# Nanobody contacts with a Campylobacter C_GCAxxG_C_C family protein

A tyrosine carried on a loop is the most distinctive residue of this site on a C_GCAxxG_C_C family protein from Campylobacter. It shares the site with a glutamate, several glycines and a helical stretch that mixes lysines with hydrophobic side chains. The binder is a 124-residue nanobody. Nothing here has been assayed: all structures and all effects on binding are model predictions.

Target sequence, possibly one domain of the protein: MTEEEARTAFGCGQNCTQIVLNQICGDCLSTEMIKNISTCFEGGMYCGKTCGAVVGAYMAIGLKCKNAKDLKAKFDKKFINEFKSLECKDILGYDLSKKDELKEIINQNLFSKICPKAVKFAVDFLDNQN

Starting nanobody: QVQLQESGGGLVQAGGSLRLSCTVSGRSVGDGIMGWFRQAAGKGREFVAAMSWGGDDTYHTDSVKGRFTISKDSAKNTMYLQMNSLKPEDTAVYYCAHGENPYGYGLVSGYDNWGQGTQVTVSS

Predicted structure:
Amino acid sequence: MTEEEARTAFGCGQNCTQIVLNQICGDCLSTEMIKNISTCFEGGMYCGKTCGAVVGAYMAIGLKCKNAKDLKAKFDKKFINEFKSLECKDILGYDLSKKDELKEIINQNLFSKICPKAVKFAVDFLDNQN
Amino acid sequence: QVQLQESGGGLVQAGGSLRLSCTVSGRSVGDGIMGWFRQAAGKGREFVAAMSWGGDDTYHTDSVKGRFTISKDSAKNTMYLQMNSLKPEDTAVYYCAHGENPYGYGLVSGYDNWGQGTQVTVSS
């Protein structure tokens, strides 16, 4: 999955968690189930917490990998090295749960600039774990 | 249900202006969010501008800041997008949308109801 493909999926109404699950778990979960279980995790659970791409990765790891805890730890280290945090507010540079900071995220279009990169990273990591 | 109808699209030369309207009918949008998105050929919908309906919050993406202004007329149940200094890259189908997610202003997933869209074409 390319960064631009991830951005297009956001523009079709998918969230970070949904995109990761559709790419990695589409063979074992229905489209409707993926949408339903992913819905509440966008925007760091609407409070700037864990990035939705990270949540999607954890779900995919749990569904598809026998050594899930080891792979989760490896994912966390690589993701933090790339994005400096697992948390949406740190990755975006603003806490969306605070009105003035949400305004900066929206006005600078940071969801579109940054979130596709996090989704692509998570998908690339999971694809490389054959 | 909230129903949305866009109007005001058309063909305009670069540097020109258009005003899009979004007429809202059905149930009240009270304290919800309203937004304008656009879709160029072969791409997903992208955020343009948004506002709270019950408050005074407005948002504009960087590429339209200073050129586009979102507004409302509550008496007419109508949202507007004033588009000035239009560029060929503004060519797209423009959609208005309504949602109730107070954090979802810039996200397509933040909106539950959509209009059918109005074409804006900016010639060079």

Numbering runs sequentially along each chain and follows no antibody scheme. In the starting complex, the nanobody's CDR3 lies against target Gly11, Gly13, Glu42, Tyr46, Leu96, Ile106 and Phe111, while CDR2 meets target Lys99, Lys103 and Ile106. The framework also takes part, notably through backbone hydrogen bonds to target Gly11 and Asn107.

All mutations are in the nanobody. Each variant is made from, and compared with, the reference, meaning the best design so far.

## CDR3 around target Tyr46

Gly104Phe places an aromatic ring at a CDR3 position that has no steady contact with the target. The variant is predicted to bind more weakly. The ring does reach target Glu42, Gly43, Tyr46 and Phe111, so the contacts alone do not explain the loss. The loop may pay a conformational price for holding it there.

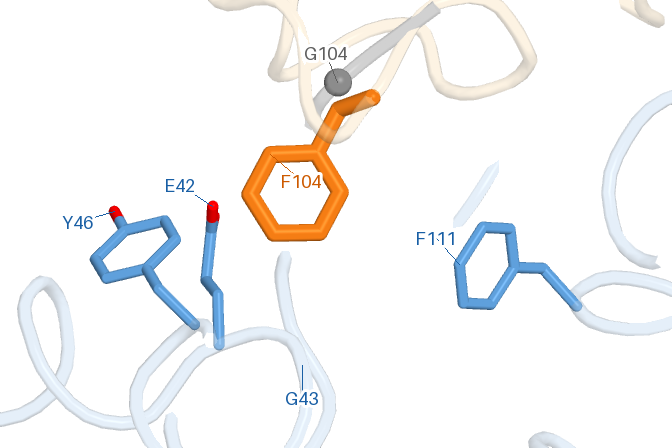
Gly104Phe beside target Glu42, Gly43, Tyr46 and Phe111, with the old side chain in gray, the new one in orange and target residues in blue. Here and below, any dashes link polar atoms that lie close in one sampled model; a bond that most other predictions lack is treated as absent in the text.

Gly104Phe+Gly106Ala pairs the same ring with a methyl group at a CDR3 glycine that only grazes target Ile106. Computed binding goes down sharply, and the model cannot place the nanobody reliably. Glycine allows backbone shapes that other residues adopt poorly, and losing both may leave this version of the loop too little freedom.

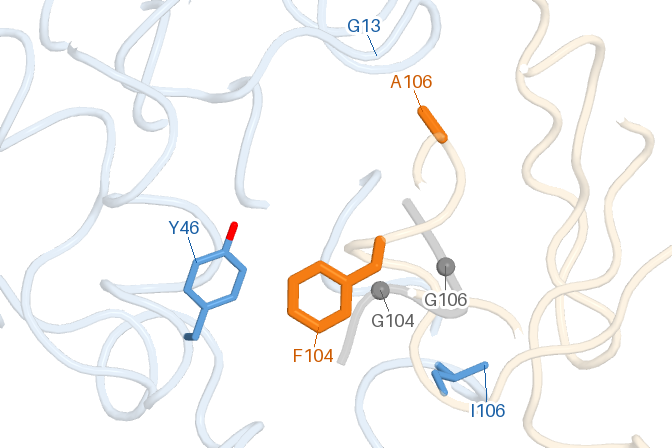
Gly104Phe+Gly106Ala with target Gly13, Tyr46 and Ile106.

Pro102Trp+Tyr103Ile changes a CDR3 proline that brushes target Leu102 and a tyrosine that rests on target Tyr46 and Leu96. Predicted binding is essentially unchanged, and the reference is retained. The tryptophan lies against target Lys99 and Leu102, and the isoleucine keeps the tyrosine's partners. An aliphatic side chain seems able to serve at 103, although a gain at one position could mask a loss at the other.

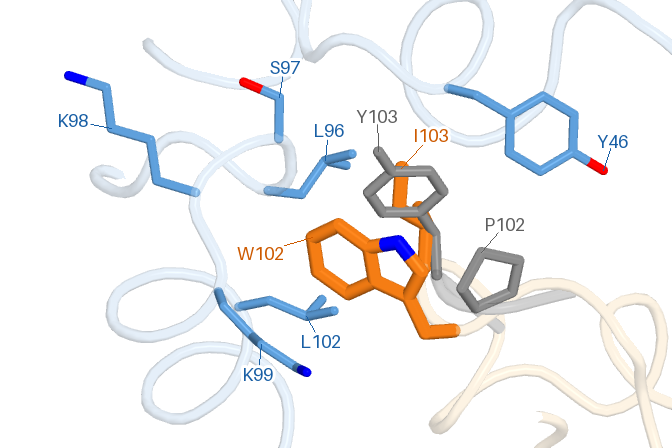
Pro102Trp+Tyr103Ile with target Tyr46, Leu96, Ser97, Lys98, Lys99 and Leu102.

## CDR2 and the helical lysines

Tyr59Asn replaces the CDR2 ring that lies across target Lys103 and Ile106. The calculation disfavors it. The asparagine makes only glancing contact with target Lys103 and Asn107, while binder Asp57 gains a salt bridge to that lysine. The extra ion pair apparently cannot repay the lost packing of a broad ring against the isoleucine and the lysine's hydrocarbon stem.

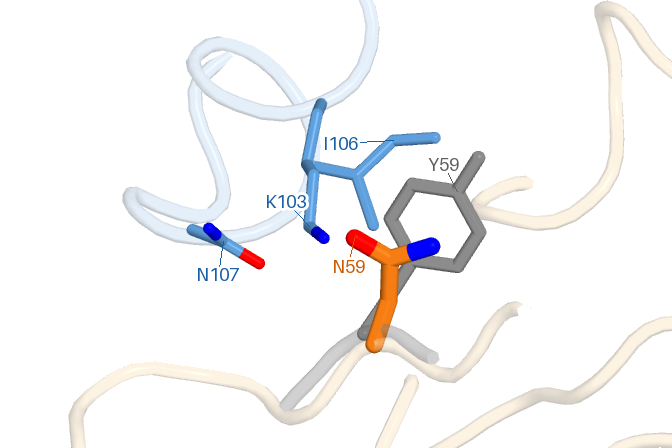
Tyr59Asn with target Lys103, Ile106 and Asn107.

Asp57Tyr exchanges the CDR2 carboxylate that forms a salt bridge with target Lys99 for a large, neutral ring. By the model, this variant is much less likely to bind, and no dependable pose emerges. A negative charge suits this lysine-rich surface, so its removal is a plausible cause, though the added bulk may contribute.

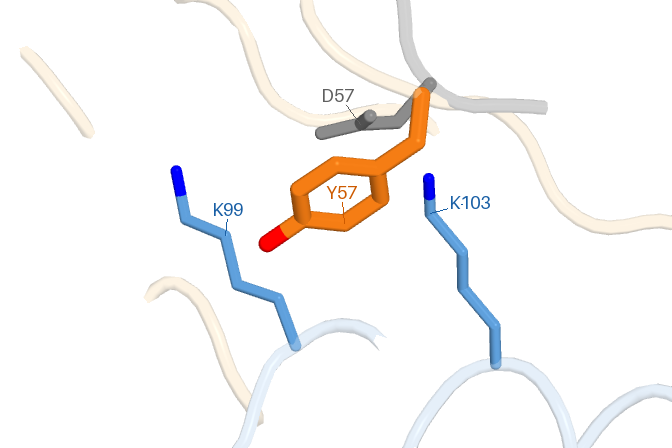
Asp57Tyr with target Lys99 and Lys103.

## The hydrophobic contacts of CDR3 and CDR2

Val108Gln alters the CDR3 valine that sits on target Gly11 and Gly13. Predicted binding is far weaker, with no well-defined complex. Glycines let a partner come right up to the backbone. A compact, nonpolar valine probably fits that close approach better than a longer side chain whose amide needs hydrogen-bond partners.

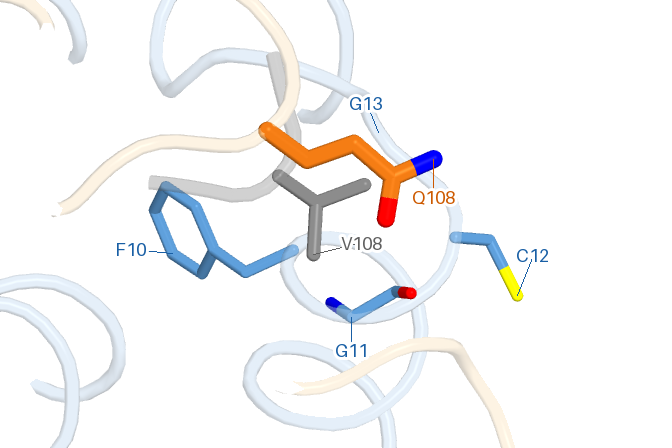
Val108Gln with target Phe10, Gly11, Cys12 and Gly13.

Tyr59Met+Gly106Leu changes two neighbors of target Ile106: the CDR2 tyrosine that covers it and Lys103, and the CDR3 glycine that skims it. The pair is strongly disfavored by the calculation, which settles on no trustworthy pose. Methionine may be a poor substitute for the flat ring, or leucine may be too large for the space at 106. This variant cannot separate the two.

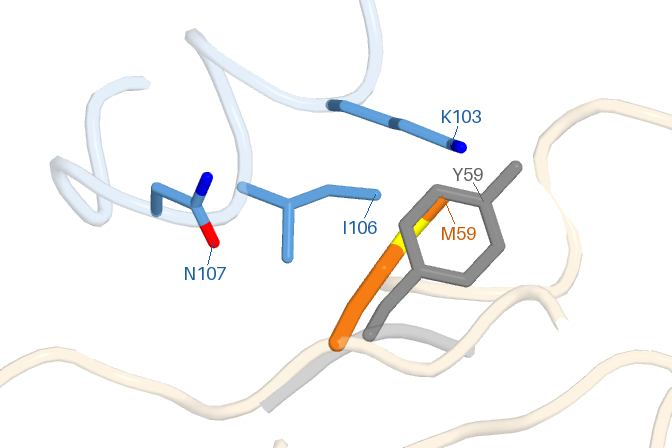
The Tyr59Met mutation with target Lys103, Ile106 and Asn107.

Leu107Met swaps the CDR3 side chain that leans on target Phe111 for another of similar size. Computed binding stays about level, and the reference stands. Methionine meets the same phenylalanine, suggesting that this contact needs moderate hydrophobic bulk more than leucine's exact shape.

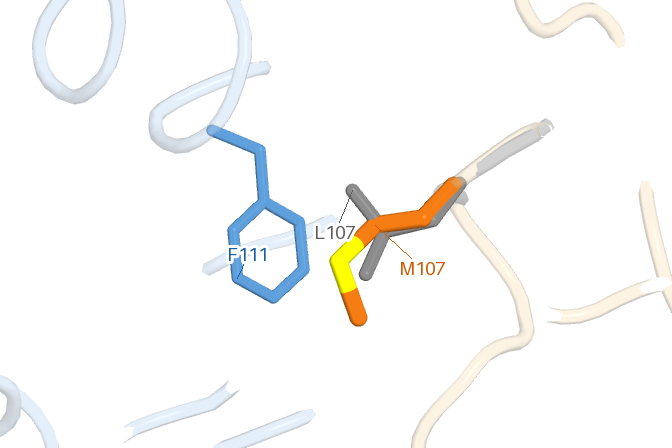
Leu107Met with target Phe111.

Tyr103Val+Leu107Tyr shrinks the CDR3 residue on target Tyr46 and Leu96 and enlarges the one on target Phe111. The result is weaker predicted binding. Valine keeps both partners, and the new tyrosine touches target Gly43 as well as Phe111, so no lost contact accounts for the decline. The valine may cover too little surface or the tyrosine may fit awkwardly, but neither is tested alone.

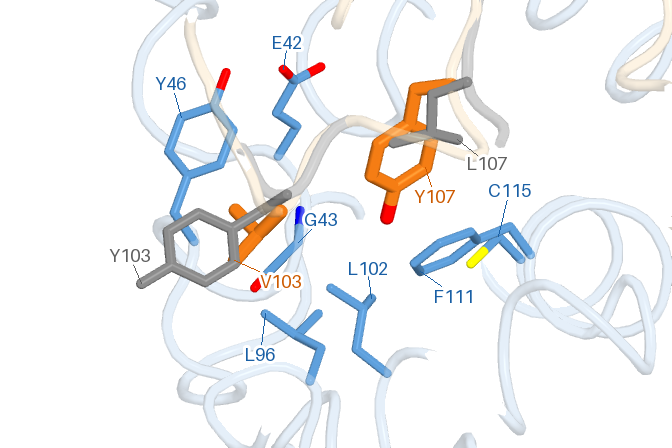
Tyr103Val+Leu107Tyr with target Glu42, Gly43, Tyr46, Leu96, Leu102, Phe111 and Cys115.

Pro102Gly removes the rigid CDR3 ring that lightly touches target Leu102. The calculation shows no clear preference, so the starting design remains the reference. The glycine has no persistent target contact. Together with the earlier tryptophan variant, this suggests that position 102 is peripheral and accepts very different side chains.

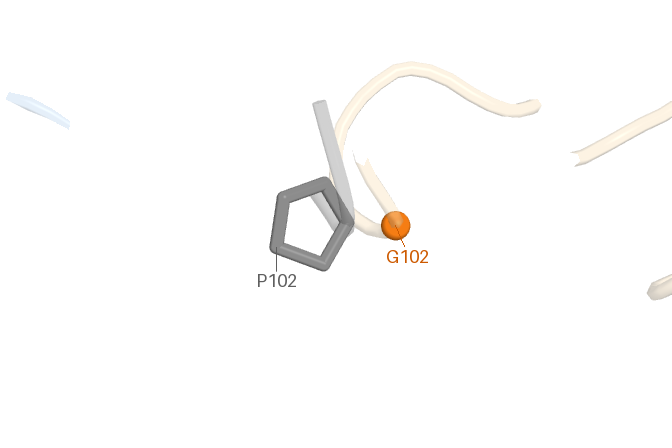
Pro102Gly, with no target residue near enough to be drawn.

## CDR1 and CDR3

Ile33Ala+Gly104Phe combines a smaller side chain in CDR1 with the phenylalanine in CDR3. Neither original residue has a steady target contact. The variant is predicted to bind more tightly and becomes the reference, carrying both mutations forward.

Binder Ala33 stays off the target, but Phe104 now reaches target Leu96 and Leu102 in addition to Glu42, Gly43, Tyr46 and Phe111. Binder Asn101 no longer packs against target Tyr46. Because Gly104Phe alone is disfavored, Ile33Ala is what makes the difference when the ring is present. It probably frees room within the nanobody for CDR3 to seat the ring among the target's hydrophobic residues. Its effect without Phe104 is unknown.

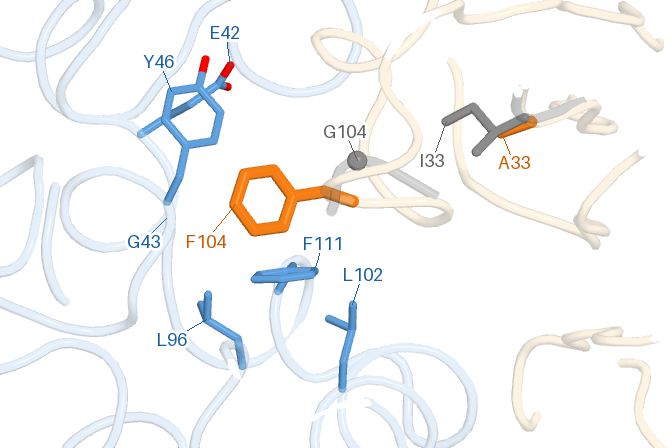
Ile33Ala+Gly104Phe with target Glu42, Gly43, Tyr46, Leu96, Leu102 and Phe111.

## CDR2 against target Lys103 and Ile106

Tyr59His puts a smaller, more polar ring in place of the tyrosine on target Lys103 and Ile106. Computed binding falls steeply. Histidine still touches both residues, but framework Asp62 loses its salt bridge to target Lys113. The contacts only partly explain so large a drop, though they suggest that a change at 59 can disturb the adjoining framework.

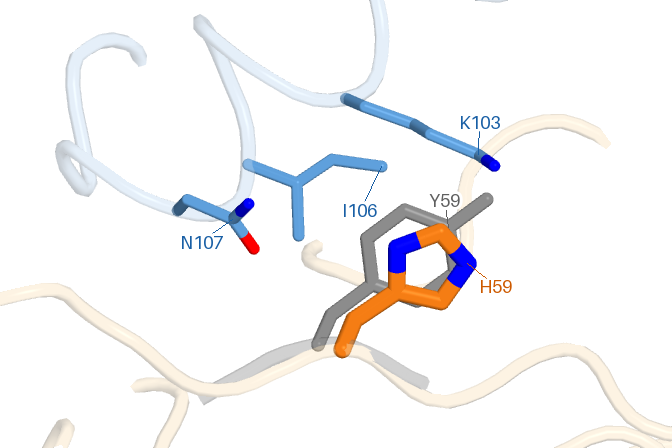
Tyr59His with target Lys103, Ile106 and Asn107.

Tyr59Glu trades the same ring, and its packing on target Lys103 and Ile106, for a negative charge. The model makes this variant less likely to bind. The glutamate packs and forms a salt bridge with target Lys103 and hydrogen-bonds to target Asn107, but it leaves Ile106.

Around target Asn107, binder Thr61 gains a hydrogen bond and Asp62 gains packing, while His60 loses its backbone hydrogen bond. The salt bridge from binder Asp62 to target Lys113 also goes. The new polar contacts seem not to offset the lost packing and the rearranged framework.

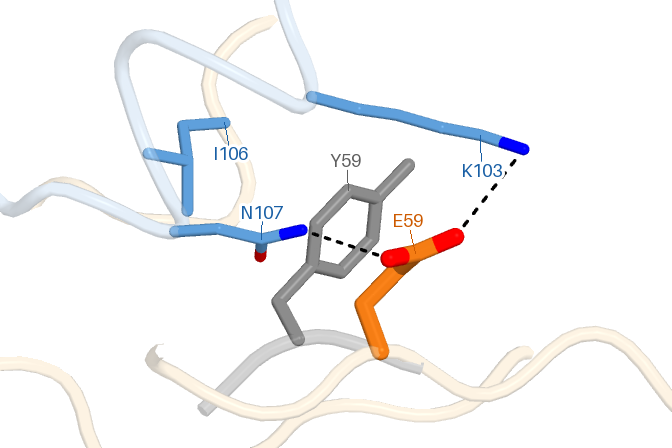
Tyr59Glu with target Lys103, Ile106 and Asn107.

Tyr59Ala cuts the side chain over target Lys103 and Ile106 back to a methyl group. Predicted binding is weaker. The alanine scarcely reaches target Ile106 and Asn107. Binder Asp57 gains a salt bridge to target Lys103, and binder Tyr103 gains contact with target Leu96 and Ser97. However, binder Phe104 loses target Leu96 and Phe111, and binder Asp62 loses target Gln108. The tyrosine thus appears to help position the whole interface, including the CDR3 ring.

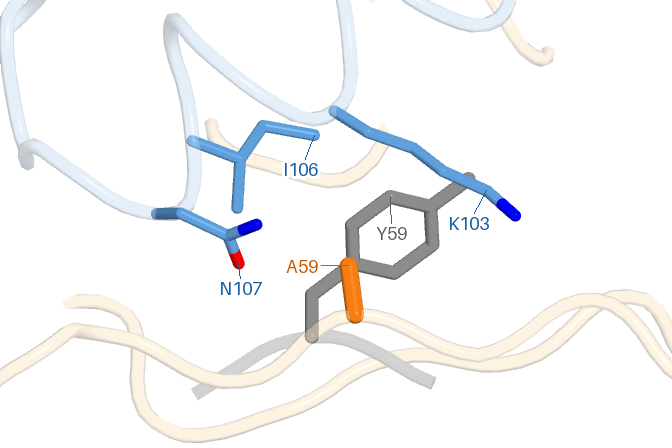
Tyr59Ala with target Lys103, Ile106 and Asn107.

## CDR3 at target Ile106 and Glu42

Gly106Ala adds a methyl group to the CDR3 glycine at the edge of target Ile106, this time in the reference carrying Ala33 and Phe104. It is favored by the calculation and is kept in the new reference. The alanine packs against the isoleucine, plausibly filling a small gap and steadying the loop. With binder Ile33 present, the same Phe104 and Ala106 are strongly disfavored, so their value evidently depends on the smaller residue in CDR1.

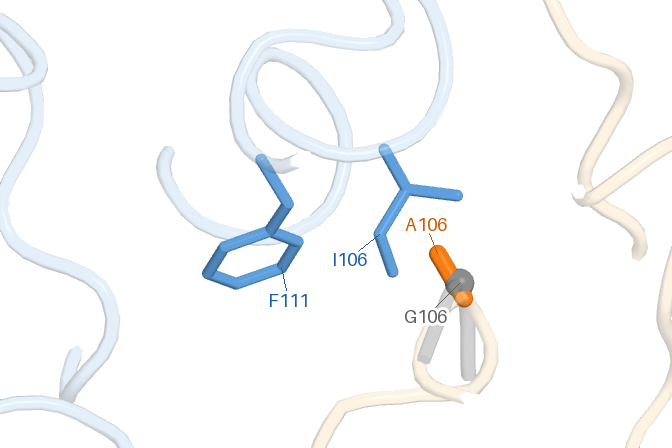
Gly106Ala with target Ile106 and Phe111.

Ser109Arg lengthens a small CDR3 residue that lies on target Gly13 and hydrogen-bonds to target Glu42. The variant is predicted to bind much more weakly. The arginine forms a salt bridge with target Glu42, packs against Gly13 and Asn15, and hydrogen-bonds to Gln18, Thr39 and the Gly13 backbone. Binder Leu107 loses its contact with Glu42. These contacts do not explain the size of the loss, but burying a large charged group may cost more than its bonds return.

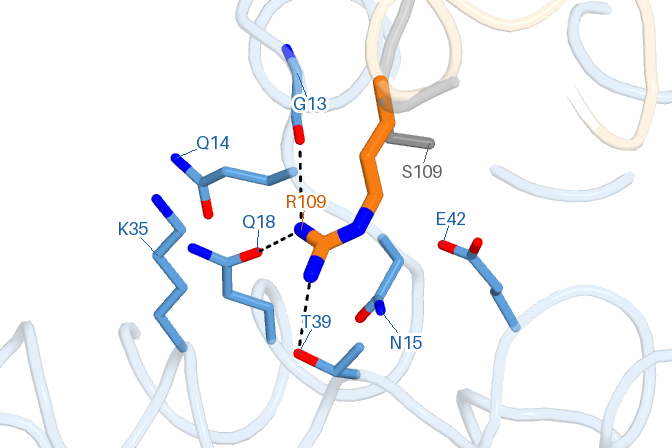
Ser109Arg with target Gly13, Gln14, Asn15, Gln18, Lys35, Thr39 and Glu42.

Tyr103Gly+Ser109Leu removes the CDR3 ring on target Tyr46 and replaces the serine at target Gly13 and Glu42 with a hydrophobic residue. Computed binding drops heavily, and the pose becomes uncertain. Either mutation could be responsible: glycine offers no side chain to the target tyrosine, and leucine is bulkier than serine and lacks its hydroxyl.

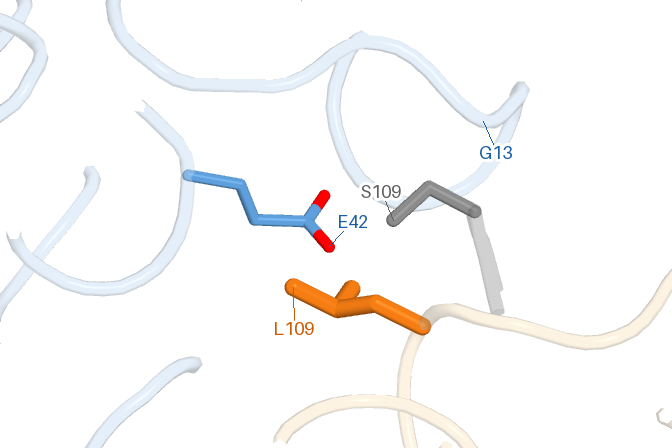
Ser109Leu laid onto the pose of the earlier design, with target Gly13 and Glu42.

## The complete interface

The best design is Ile33Ala+Gly104Phe+Gly106Ala. Its predicted binding is far stronger than that of the starting nanobody, and its interface is modelled with confidence.

Final nanobody: QVQLQESGGGLVQAGGSLRLSCTVSGRSVGDGAMGWFRQAAGKGREFVAAMSWGGDDTYHTDSVKGRFTISKDSAKNTMYLQMNSLKPEDTAVYYCAHGENPYFYALVSGYDNWGQGTQVTVSS

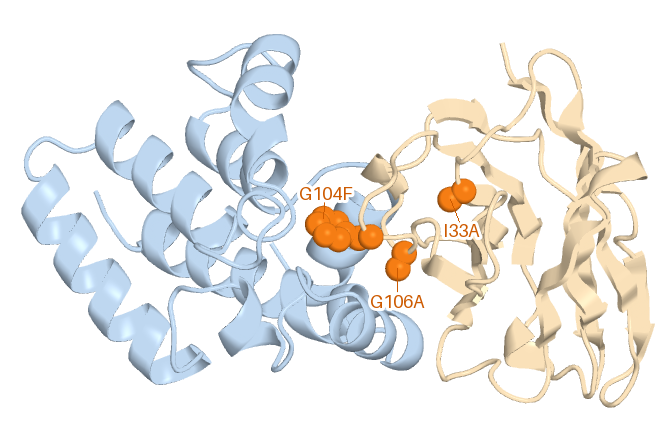
The final complex, with the target in pale blue, the nanobody in pale orange and the side chains that differ from the start as orange spheres.

The predictions favor a hydrophobic CDR3 with carefully sized side chains. Binder Phe104 spans the target surface around Tyr46, Leu96, Leu102 and Phe111, and Ala106 meets target Ile106, but the pair is favored only with a small residue at binder position 33. Binder Tyr103 rests on target Tyr46, leucine or methionine at 107 suits target Phe111, and position 102 is permissive. Near the target glycines and Glu42, the model prefers compact residues: nonpolar Val108 and hydrogen-bonding Ser109.

On the helical side, the predictions favor Tyr59 over every replacement tried and an aspartate at 57 facing target Lys99. Binder Phe47 and Tyr105 add packing on target Ile106. Framework Arg45, His60 and Asp62 hold target Gly11, Asn107 and Lys113, although none of these five binder positions is tested by mutation.

The calculations argue against long side chains at binder positions 108 and 109, against giving up the ring at 59 for polar contacts, and against replacing the charge at 57 with bulk. More contacts do not by themselves mean stronger predicted binding, and a mutation's value can depend on a residue with no steady target contact of its own.